# Designing a minibinder for an archaeal SprT-like protein

The target is an SprT-like domain-containing protein from a Euryarchaeota archaeon.

Target sequence: METNNFEILNKSISKVLKVMATIEFFTENDIEELKGLKVGFLRKNSVYRHGVTRFLPTNKWNSSKANPSCVRVVDIHPVLLKNEWEIYREIIIYHEFIHCLGYIRHDKIFYSIEAMWPTISQKKLLGQKFMNYLKLKNSKWKWKCPKCNIYVLRQKKSSGRYICRKCNFKLVDEFLR

Starting binder sequence: LIEELKSRGFEEEEDLDSDNIVLVNYDLQIEVIIDEDGNLEIVFFDDDGDAISIPGMTAEEIISILDN

Co-folded model of the target and the binder:
């Protein structure tokens, strides 16, 4: 299972790098540095994180500016390895690679680079579908305000520890499975 | 540190793949990970499933970030 997962991930990375090489913004050096990145997987029950770039501590950086050599690992969600998520998987890998090249904040510059990806227009819809799939798969509890009926989905019950920010009522646990 | 984070609205999340302690504040969009050795990592995430992680934090550094 894990060996096949890395094989699928590495094939996806190779495809992403091949496409990036056709985009004029990226240099040959950018592509070469990204080839050396360590890659891995997020926890299986993650819902709100689909990809994470994890840097080394700044005192271990070889430069004052973030670059691929400053990256400890790029983790993606293991569910993204399923074939139905191939387009979104590639978008997430590309997104994380932009971070690895030193574009840390999600500002106008970052999004202008992200927009160069051929299927970027599908990111919002596929991201929402993926997050909803994970919520249905992993959530066991609904934390509901008894006053306004607003709720959130969670893996653990609240046990009365949280309140609705609008109503100040304690959230009530409802079991989903 | 754990109780301080909980008092600030952080929720404990399960990590099914490790013994890490995971605390998440969905309003601030911050996750704090505490490994088995007590090492601290902060993760900034957004509504689109994207995140950046910074390791090697101290408890004081994390609290300073939350206070600013």
């Amino acid at each position: 299972m894990e060996t096949n997962n890395f094989e699928i991930l590495n094939k996806s990375i190779s495809k992403v790098l091949k496409v990036m090489a056709t985009i004029e913004f990226f240099t040959e050096n950018d592509i070469e540095e990204l080839k050396g990145l360590k890659v891995g997987f997020l926890r299986k029950n993650s819902v709100y994180r689909h990809g994470v770039t994890r840097f080394l501590p700044t005192n271990k950086w070889n430069s004052s500016k973030a670059n691929p050599s400053c990256v400890r690992v790029v983790d993606i969600h293991p569910v993204l390895l399923k074939n139905e998520w191939e387009i979104y998987r590639e978008i997430i890998i590309y997104h994380e690679f932009i971070h690895c090249l030193g574009y840390i904040r999600h500002d106008k510059i970052f999004y202008s680079i992200e927009a160069m990806w051929p299927t970027i227009s599908q990111k919002k819809l596929l991201g929402q579908k993926f997050m909803n799939y994970l919520k249905l798969k992993n959530s066991k509890w609904k934390w509901k305000c008894p006053k306004c009926n607003i709720y959130v989905l969670r893996q653990k019950k609240s046990s009365g520890r949280y309140i609705c920010r609008k109503c100040n009522f304690k959230l009530v646990d409802e079991f989903l499975r | 540190l754990i109780e301080e984070l909980k008092s600030r609205g952080f929720e404990e999340e399960e990590d099914l793949d490790s013994d890490n302690i995971v605390l998440v504040n969905y309003d601030l969009q911050i996750e704090v990970i505490i490994d088995e050795d007590g090492n601290l990592e902060i993760v900034f995430f957004d509504d689109d499933g994207d995140a950046i992680s910074i390791p090697g934090m101290t408890a004081e550094e994390i609290i300073s970030i939350l206070d600013n």

All structures and binding effects described here come from computational prediction, not laboratory measurement.

## The binder's loops and strands

The first variant changes binder D to F at position 27, in a loop, and E to W at position 31, in strand 2. The starting design, our baseline, has no reliable placement on the target, so neither residue has known contacts. The variant's predicted binding underperforms the baseline. It cannot be placed either, leaving the cost of trading these acids for aromatics unexplained.

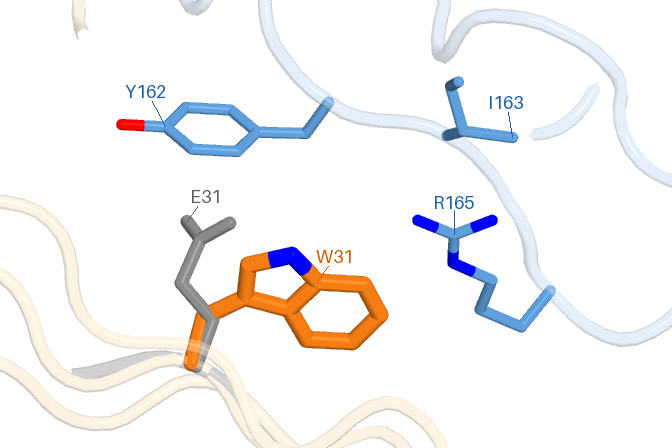
E to W at position 31 near target Y162, I163 and R165, with the old binder laid onto the new pose (old side chain gray, new orange, target blue). These views use one predicted model apiece and draw its polar contacts as dashes; a bond that most other predictions lack is treated as absent in the text.

Next comes E to N at position 12, a binder loop residue with no established partner. This variant is modelled to bind worse. It removes a negative charge, but without a trustworthy pose we cannot tell whether that is why.

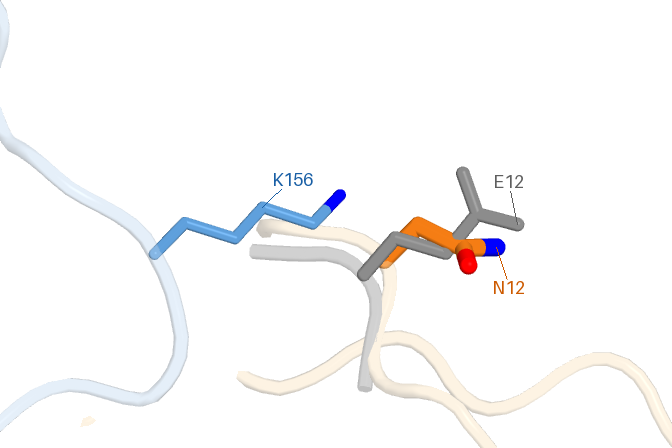
E to N at position 12, with target K156.

In strand 4, a variant changes G to K at position 49, where contacts are also unknown. It is expected to bind less strongly. The complex remains uncertain, so no contact explains the effect of the long, positive side chain.

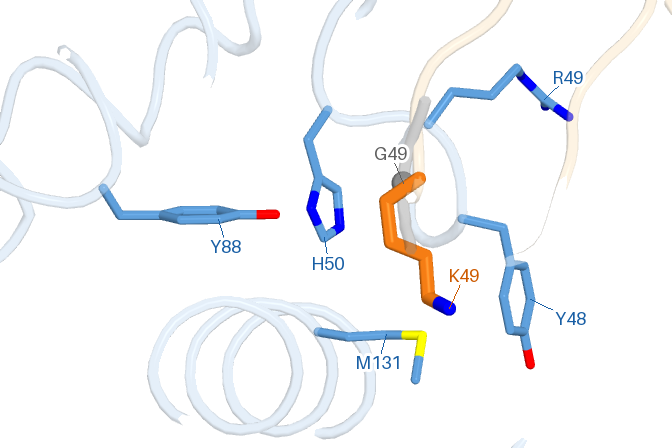
G to K at position 49, with target Y48, R49, H50, Y88 and M131.

Another variant pairs K to S at position 6, in helix 1, with E to M at position 12. Neither old residue has an assignable contact. In the prediction, it engages the target about as strongly as the baseline does. No reliable pose emerges, and the starting design stays the baseline.

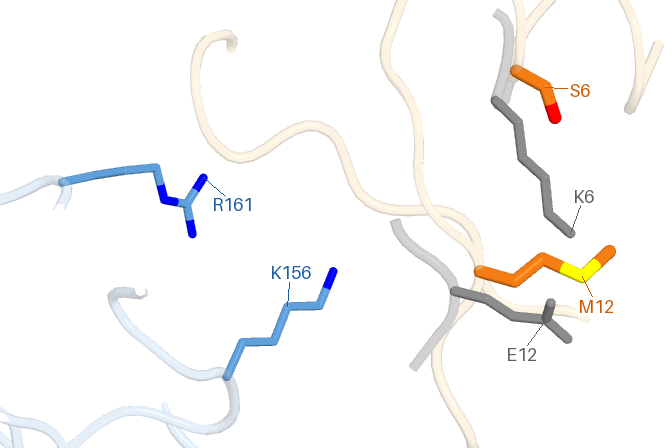
K to S at position 6 and E to M at position 12, with target K156 and R161.

## Strand 4 and its surroundings

Now take S to G at position 53 and P to V at position 55, both in strand 4 and both without known partners. Predicted affinity improves greatly, and this variant becomes the baseline. Binder G53 forms backbone hydrogen bonds with target T53 and F55, while binder V55 bonds to the backbone of target F55 and rests against L56 and R72.

This is the pattern of two strands pairing edge to edge. Proline lacks the backbone NH that such pairing uses, whereas valine supplies it and favors strand geometry. Glycine may allow a close approach. Either replacement, or both, could account for the gain.

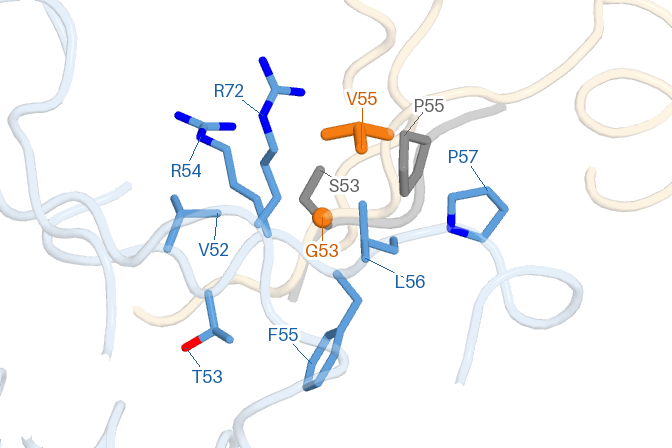
S to G at position 53 and P to V at position 55, with target V52, T53, R54, F55, L56, P57 and R72.

The following variant changes L to D at position 16 and A to I at position 51. Loop residue L16 lies against target K44 and N45, while A51 contacts target R49 and V52 and bonds to the backbone of target G51. Its predicted binding falls far below the baseline's, and the reliable pose disappears. Aspartate may forfeit leucine's nonpolar packing, or isoleucine may crowd the paired strands.

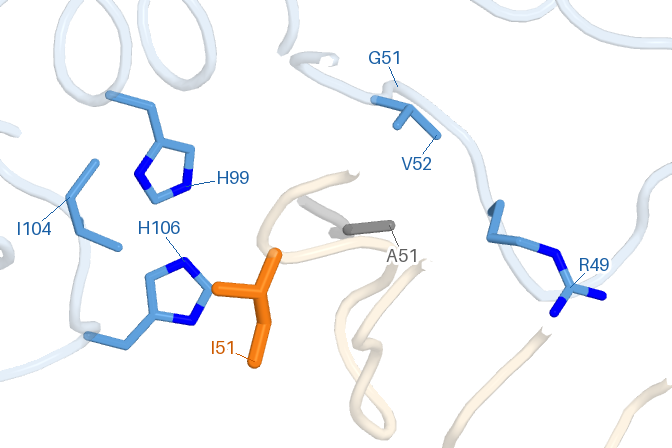
A to I at position 51, with the variant laid onto the earlier pose beside target R49, G51, V52, H99, I104 and H106.

A related variant combines A to L at position 51 with G to Q at position 53. Both old residues hydrogen-bond to the target's backbone, around G51 to F55. It is modelled to bind far worse, again without a dependable placement. Both variants that enlarge position 51 suggest limited room along this strand, although neither tests that position alone.

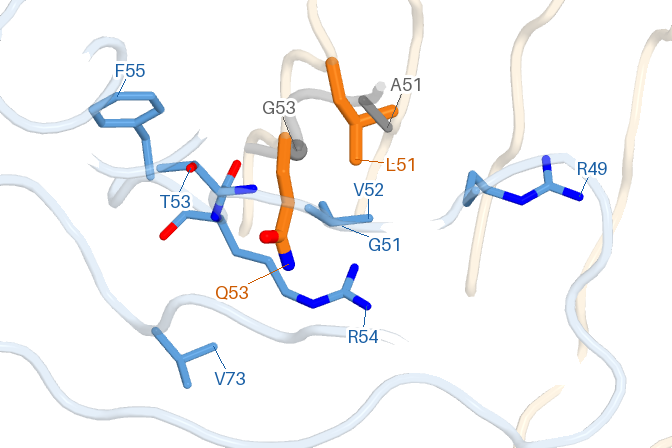
A to L at position 51 and G to Q at position 53, laid onto the earlier pose beside target R49, G51, V52, T53, R54, F55 and V73.

Consider K to L at position 6 together with G to D at position 56. Binder K6 has no consistent target contact, and G56, just past strand 4, only grazes target P57. The variant is expected to bind more strongly and becomes the baseline.

Binder D56 sits against target P57 and forms a salt bridge with K60, while L6 brushes target R161 and Y162. Binder E11 also gains contacts with target W143 and Y162 and a salt bridge with R154. The benefit could come from the new charge pair at 56 or from removing a lysine near a positive patch of the target.

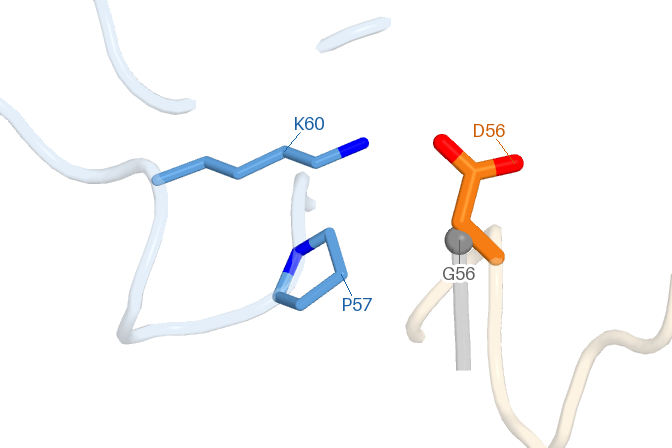
G to D at position 56, with target P57 and K60.

## Side chains across the sheet

The next replacements are V to I at position 22, in strand 1, and D to L at position 46, in strand 3. V22 rests on target R43, and D46 hydrogen-bonds to target H106. In the model, this variant engages the target about as strongly as the baseline does, and it is not kept. I22 preserves the R43 contact, L46 leans on H106, and binder I52 loses touch with target I104. The hydrogen bond appears replaceable by nonpolar contact.

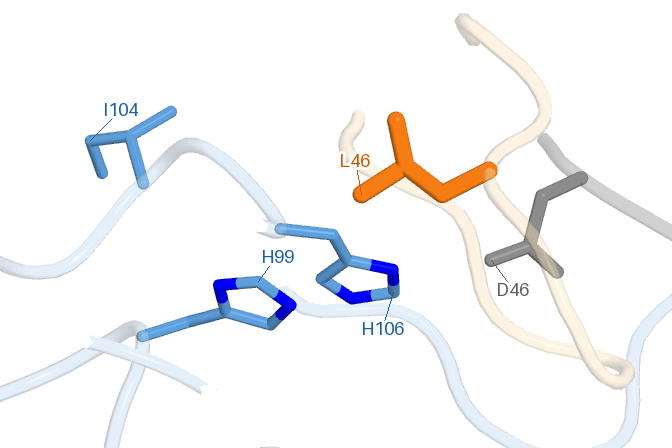
D to L at position 46, with target H99, I104 and H106.

Another variant changes F to M at position 10 and I to H at position 33. The backbone of loop residue F10 bonds to target Y162, and I33, in strand 2, just reaches target R54. Predicted affinity worsens sharply, with no reliable pose remaining. Those modest contacts hardly explain it, though the old hydrophobic side chains may support the binder's own fold.

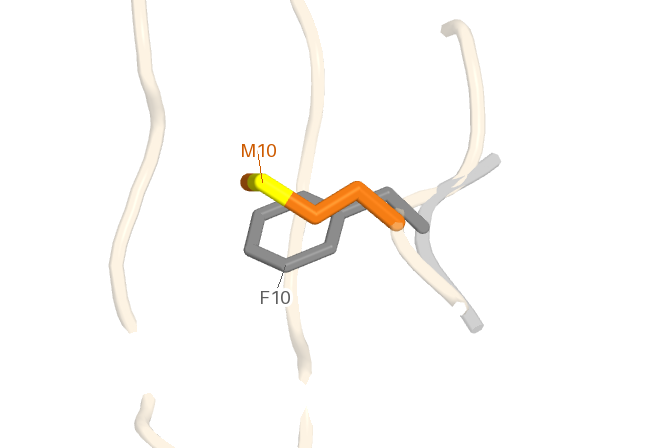
F to M at position 10, with the variant laid onto the earlier pose and no target residue close enough to draw.

Now comes I to Y at position 33 with V to L at position 55. I33 skims target R54, while V55 pairs with the backbone of target F55 and contacts L56 and R72. The variant's computed binding greatly underperforms the baseline, and its placement becomes uncertain. Leucine favors strands less than beta-branched valine does, but position 33 is also changed in both of these large losses, so either replacement could be responsible.

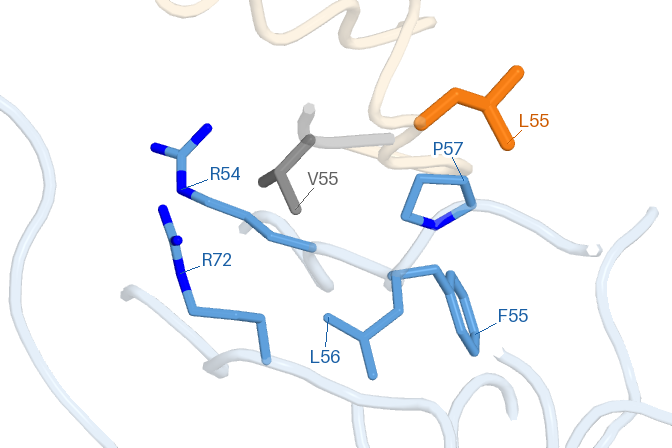
V to L at position 55, with the variant laid onto the earlier pose beside target R54, F55, L56, P57 and R72.

V to I at position 22 returns, this time with D to G at position 56. V22 contacts target R43, and D56 meets target P57 and K60. This variant is predicted to bind about equally well, so the baseline stands. I22 keeps its contact, but G56 only grazes P57, and binder E12 loses its salt bridge with target K156. The K60 salt bridge thus seems dispensable, hinting that L6 contributed to the earlier gain.

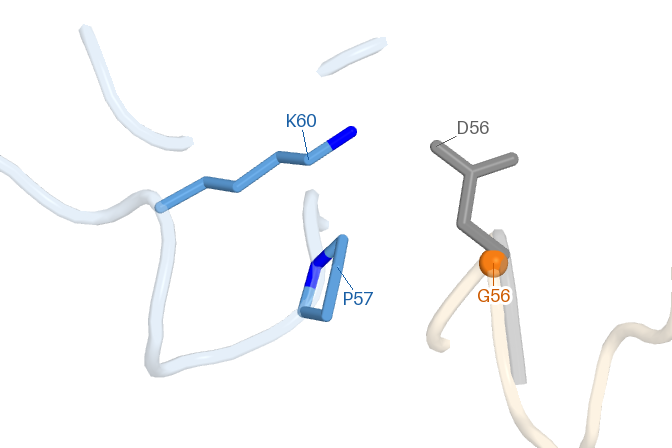
D to G at position 56, with target P57 and K60.

A single replacement follows, G to M at position 49, where glycine bonds to the backbones of target H50 and G51. The variant is expected to bind less strongly. Methionine keeps the H50 bond and lies against target H50, G127 and M131, but the G51 bond disappears. Binder D48 gains contacts with target H106 and Y111, while binder E11 loses target W143, R154 and Y162. Since lysine also fared worse here, a long side chain may shift the binder enough to cost more than it adds.

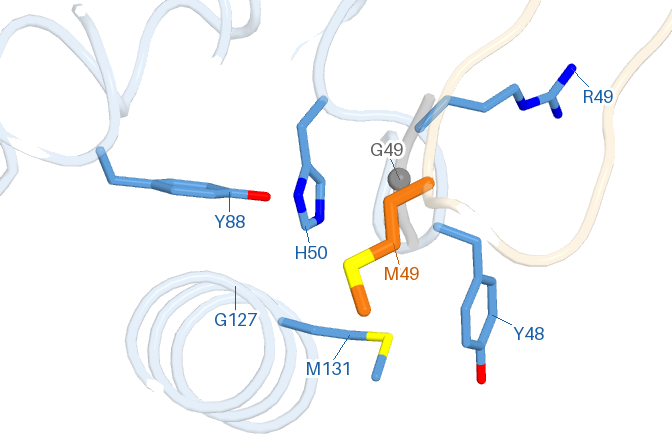
G to M at position 49, with target Y48, R49, H50, Y88, G127 and M131.

## The loops along the interface

This variant changes E to W at position 14 and D to L at position 56. E14 bonds through its backbone to target N45 and lies against K156, while D56 contacts target P57 and K60. In the prediction, it engages the target far less strongly than the baseline does.

W14 retains its contacts and adds target Q155, but L56 finds no steady partner. Other contacts rearrange, with binder L16 losing its bond to target N45 and binder D27 its packing on R165. Because glycine was tolerated at 56, the missing K60 salt bridge is an unlikely sole cause. Added bulk at either site, or lost charge beside target K156, may matter more.

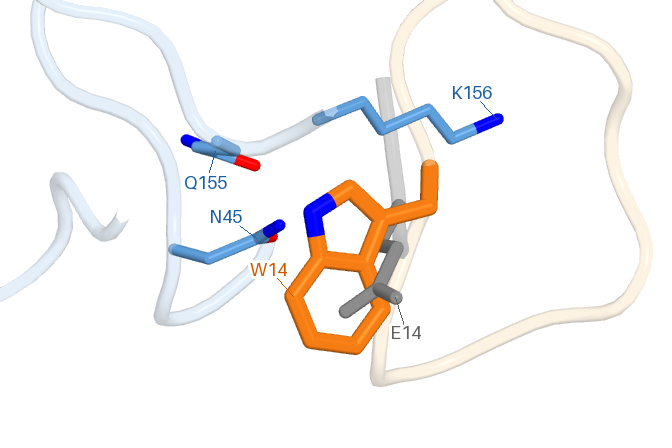
E to W at position 14, with target N45, Q155 and K156.

Next are D to A at position 27 and I to A at position 54. D27 forms a salt bridge with target R165, and I54, in strand 4, rests on target P57. Predicted affinity drops steeply. A27 scarcely reaches R165, and A54 only brushes target F55. Alanine probably gives up useful charge pairing at one site and packing at the other, in unknown proportions.

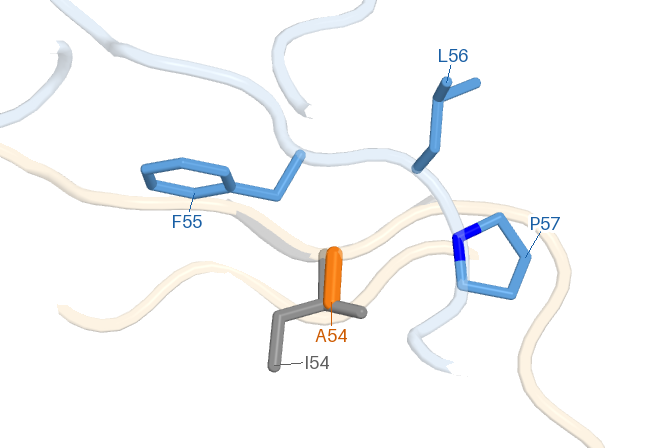
I to A at position 54, with target F55, L56 and P57.

Then comes E to I at position 11, where the glutamate lies against target W143, R154 and Y162 and forms a salt bridge with R154. The variant's predicted binding outperforms the baseline, and it is carried forward. I11 contacts target W143, K156, R161 and Y162. The backbones of binder G9 and F10 gain bonds to target Y162 and R161, respectively, and binder Y26 reaches W143.

The gain comes despite lost salt bridges from binder E11, E12 and E13. Isoleucine probably suits the aromatic rings and the nonpolar stems of lysine and arginine, showing that a positive patch need not call for an acid.

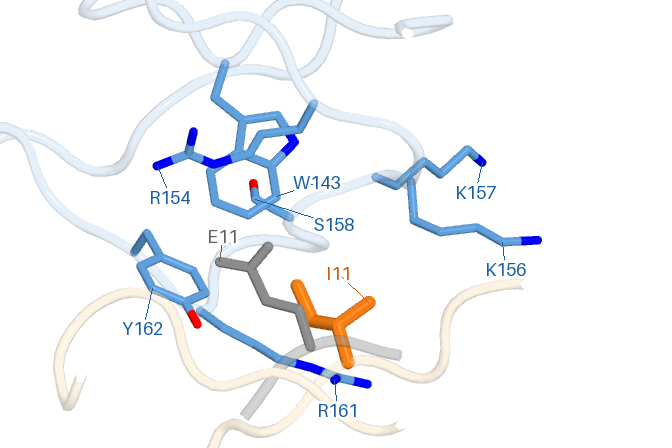
E to I at position 11, with target W143, R154, K156, K157, S158, R161 and Y162.

A further variant changes L to Y at position 6 and E to Y at position 13. L6 lightly touches target R161, and E13 rests against target Q155. It is modelled to bind far worse and has no reliable pose. The rings may crowd the interface or disturb the binder's helix and loop, but the contacts cannot tell us which.

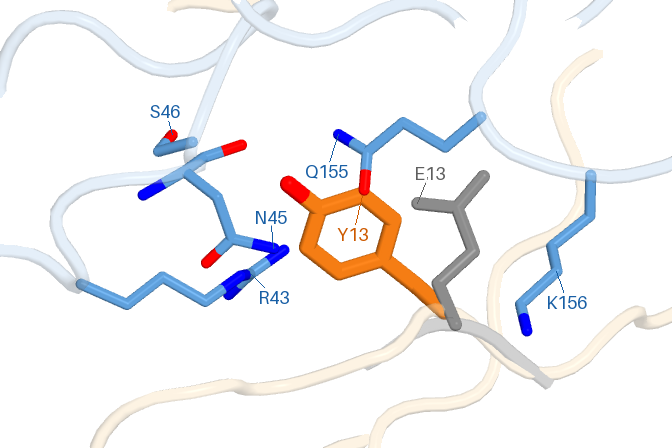
E to Y at position 13, with the variant laid onto the earlier pose beside target R43, N45, S46, Q155 and K156.

In the same loop, a variant changes D to Y at position 15, where aspartate lies against target R43. It is expected to bind much less strongly. Tyrosine still contacts R43, but binder L16 loses target K44. Binder D50 gains hydrogen bonds to target H95 and H106 while approaching the like-charged E96. Losing a negative charge beside R43, along with this unfavorable shift, may explain the drop.

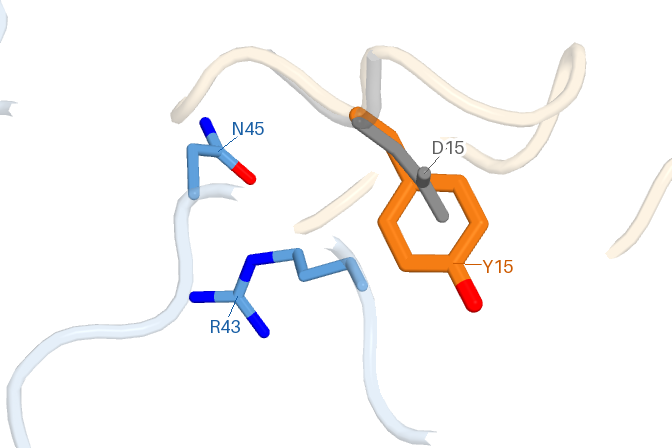
D to Y at position 15, with target R43 and N45.

## The whole interface

The best design carries L6, I11, G53, V55 and D56. It has a confidently modelled interface and is predicted to bind far better than the start.

Final binder sequence: LIEELLSRGFIEEEDLDSDNIVLVNYDLQIEVIIDEDGNLEIVFFDDDGDAIGIVDMTAEEIISILDN

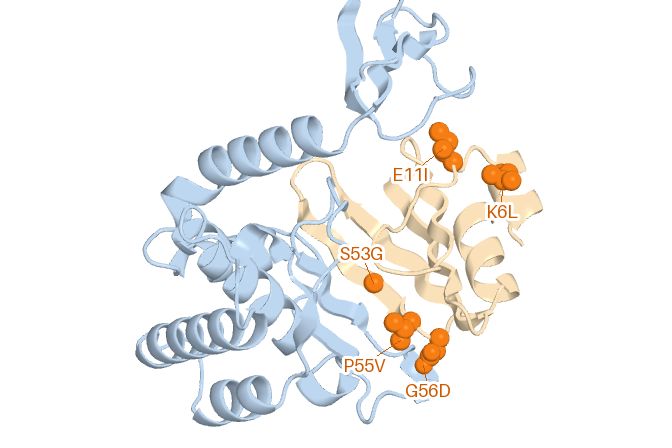
The final complex, with the target pale blue, the binder pale orange and side chains that differ from the start as orange spheres.

The predictions favor a binder whose strand 4 pairs with the target's backbone between H50 and F55. That means glycine at binder positions 49 and 53, a small residue at 51 and valine at 55, with I52 and I54 supplying nonpolar contact. Of these, only position 49 was tested alone.

They also favor a hydrophobic residue at binder position 11, alongside Y26, against target W143 and Y162. Binder L16 covers target K44 and N45. Acids suit binder position 15, beside target R43, and probably positions 14, 27 and 31, which pair with target K156, R165 and R43/R49, respectively. Positions 22 and 46 appear more forgiving, and 56 accepts aspartate or glycine.

The predictions argue against proline at binder position 55, long side chains at 49, extra bulk at 51 and 53, and large aromatics in the acidic stretch from 13 to 15. They also suggest leaving F10 and I33 in place, though that evidence comes from paired replacements.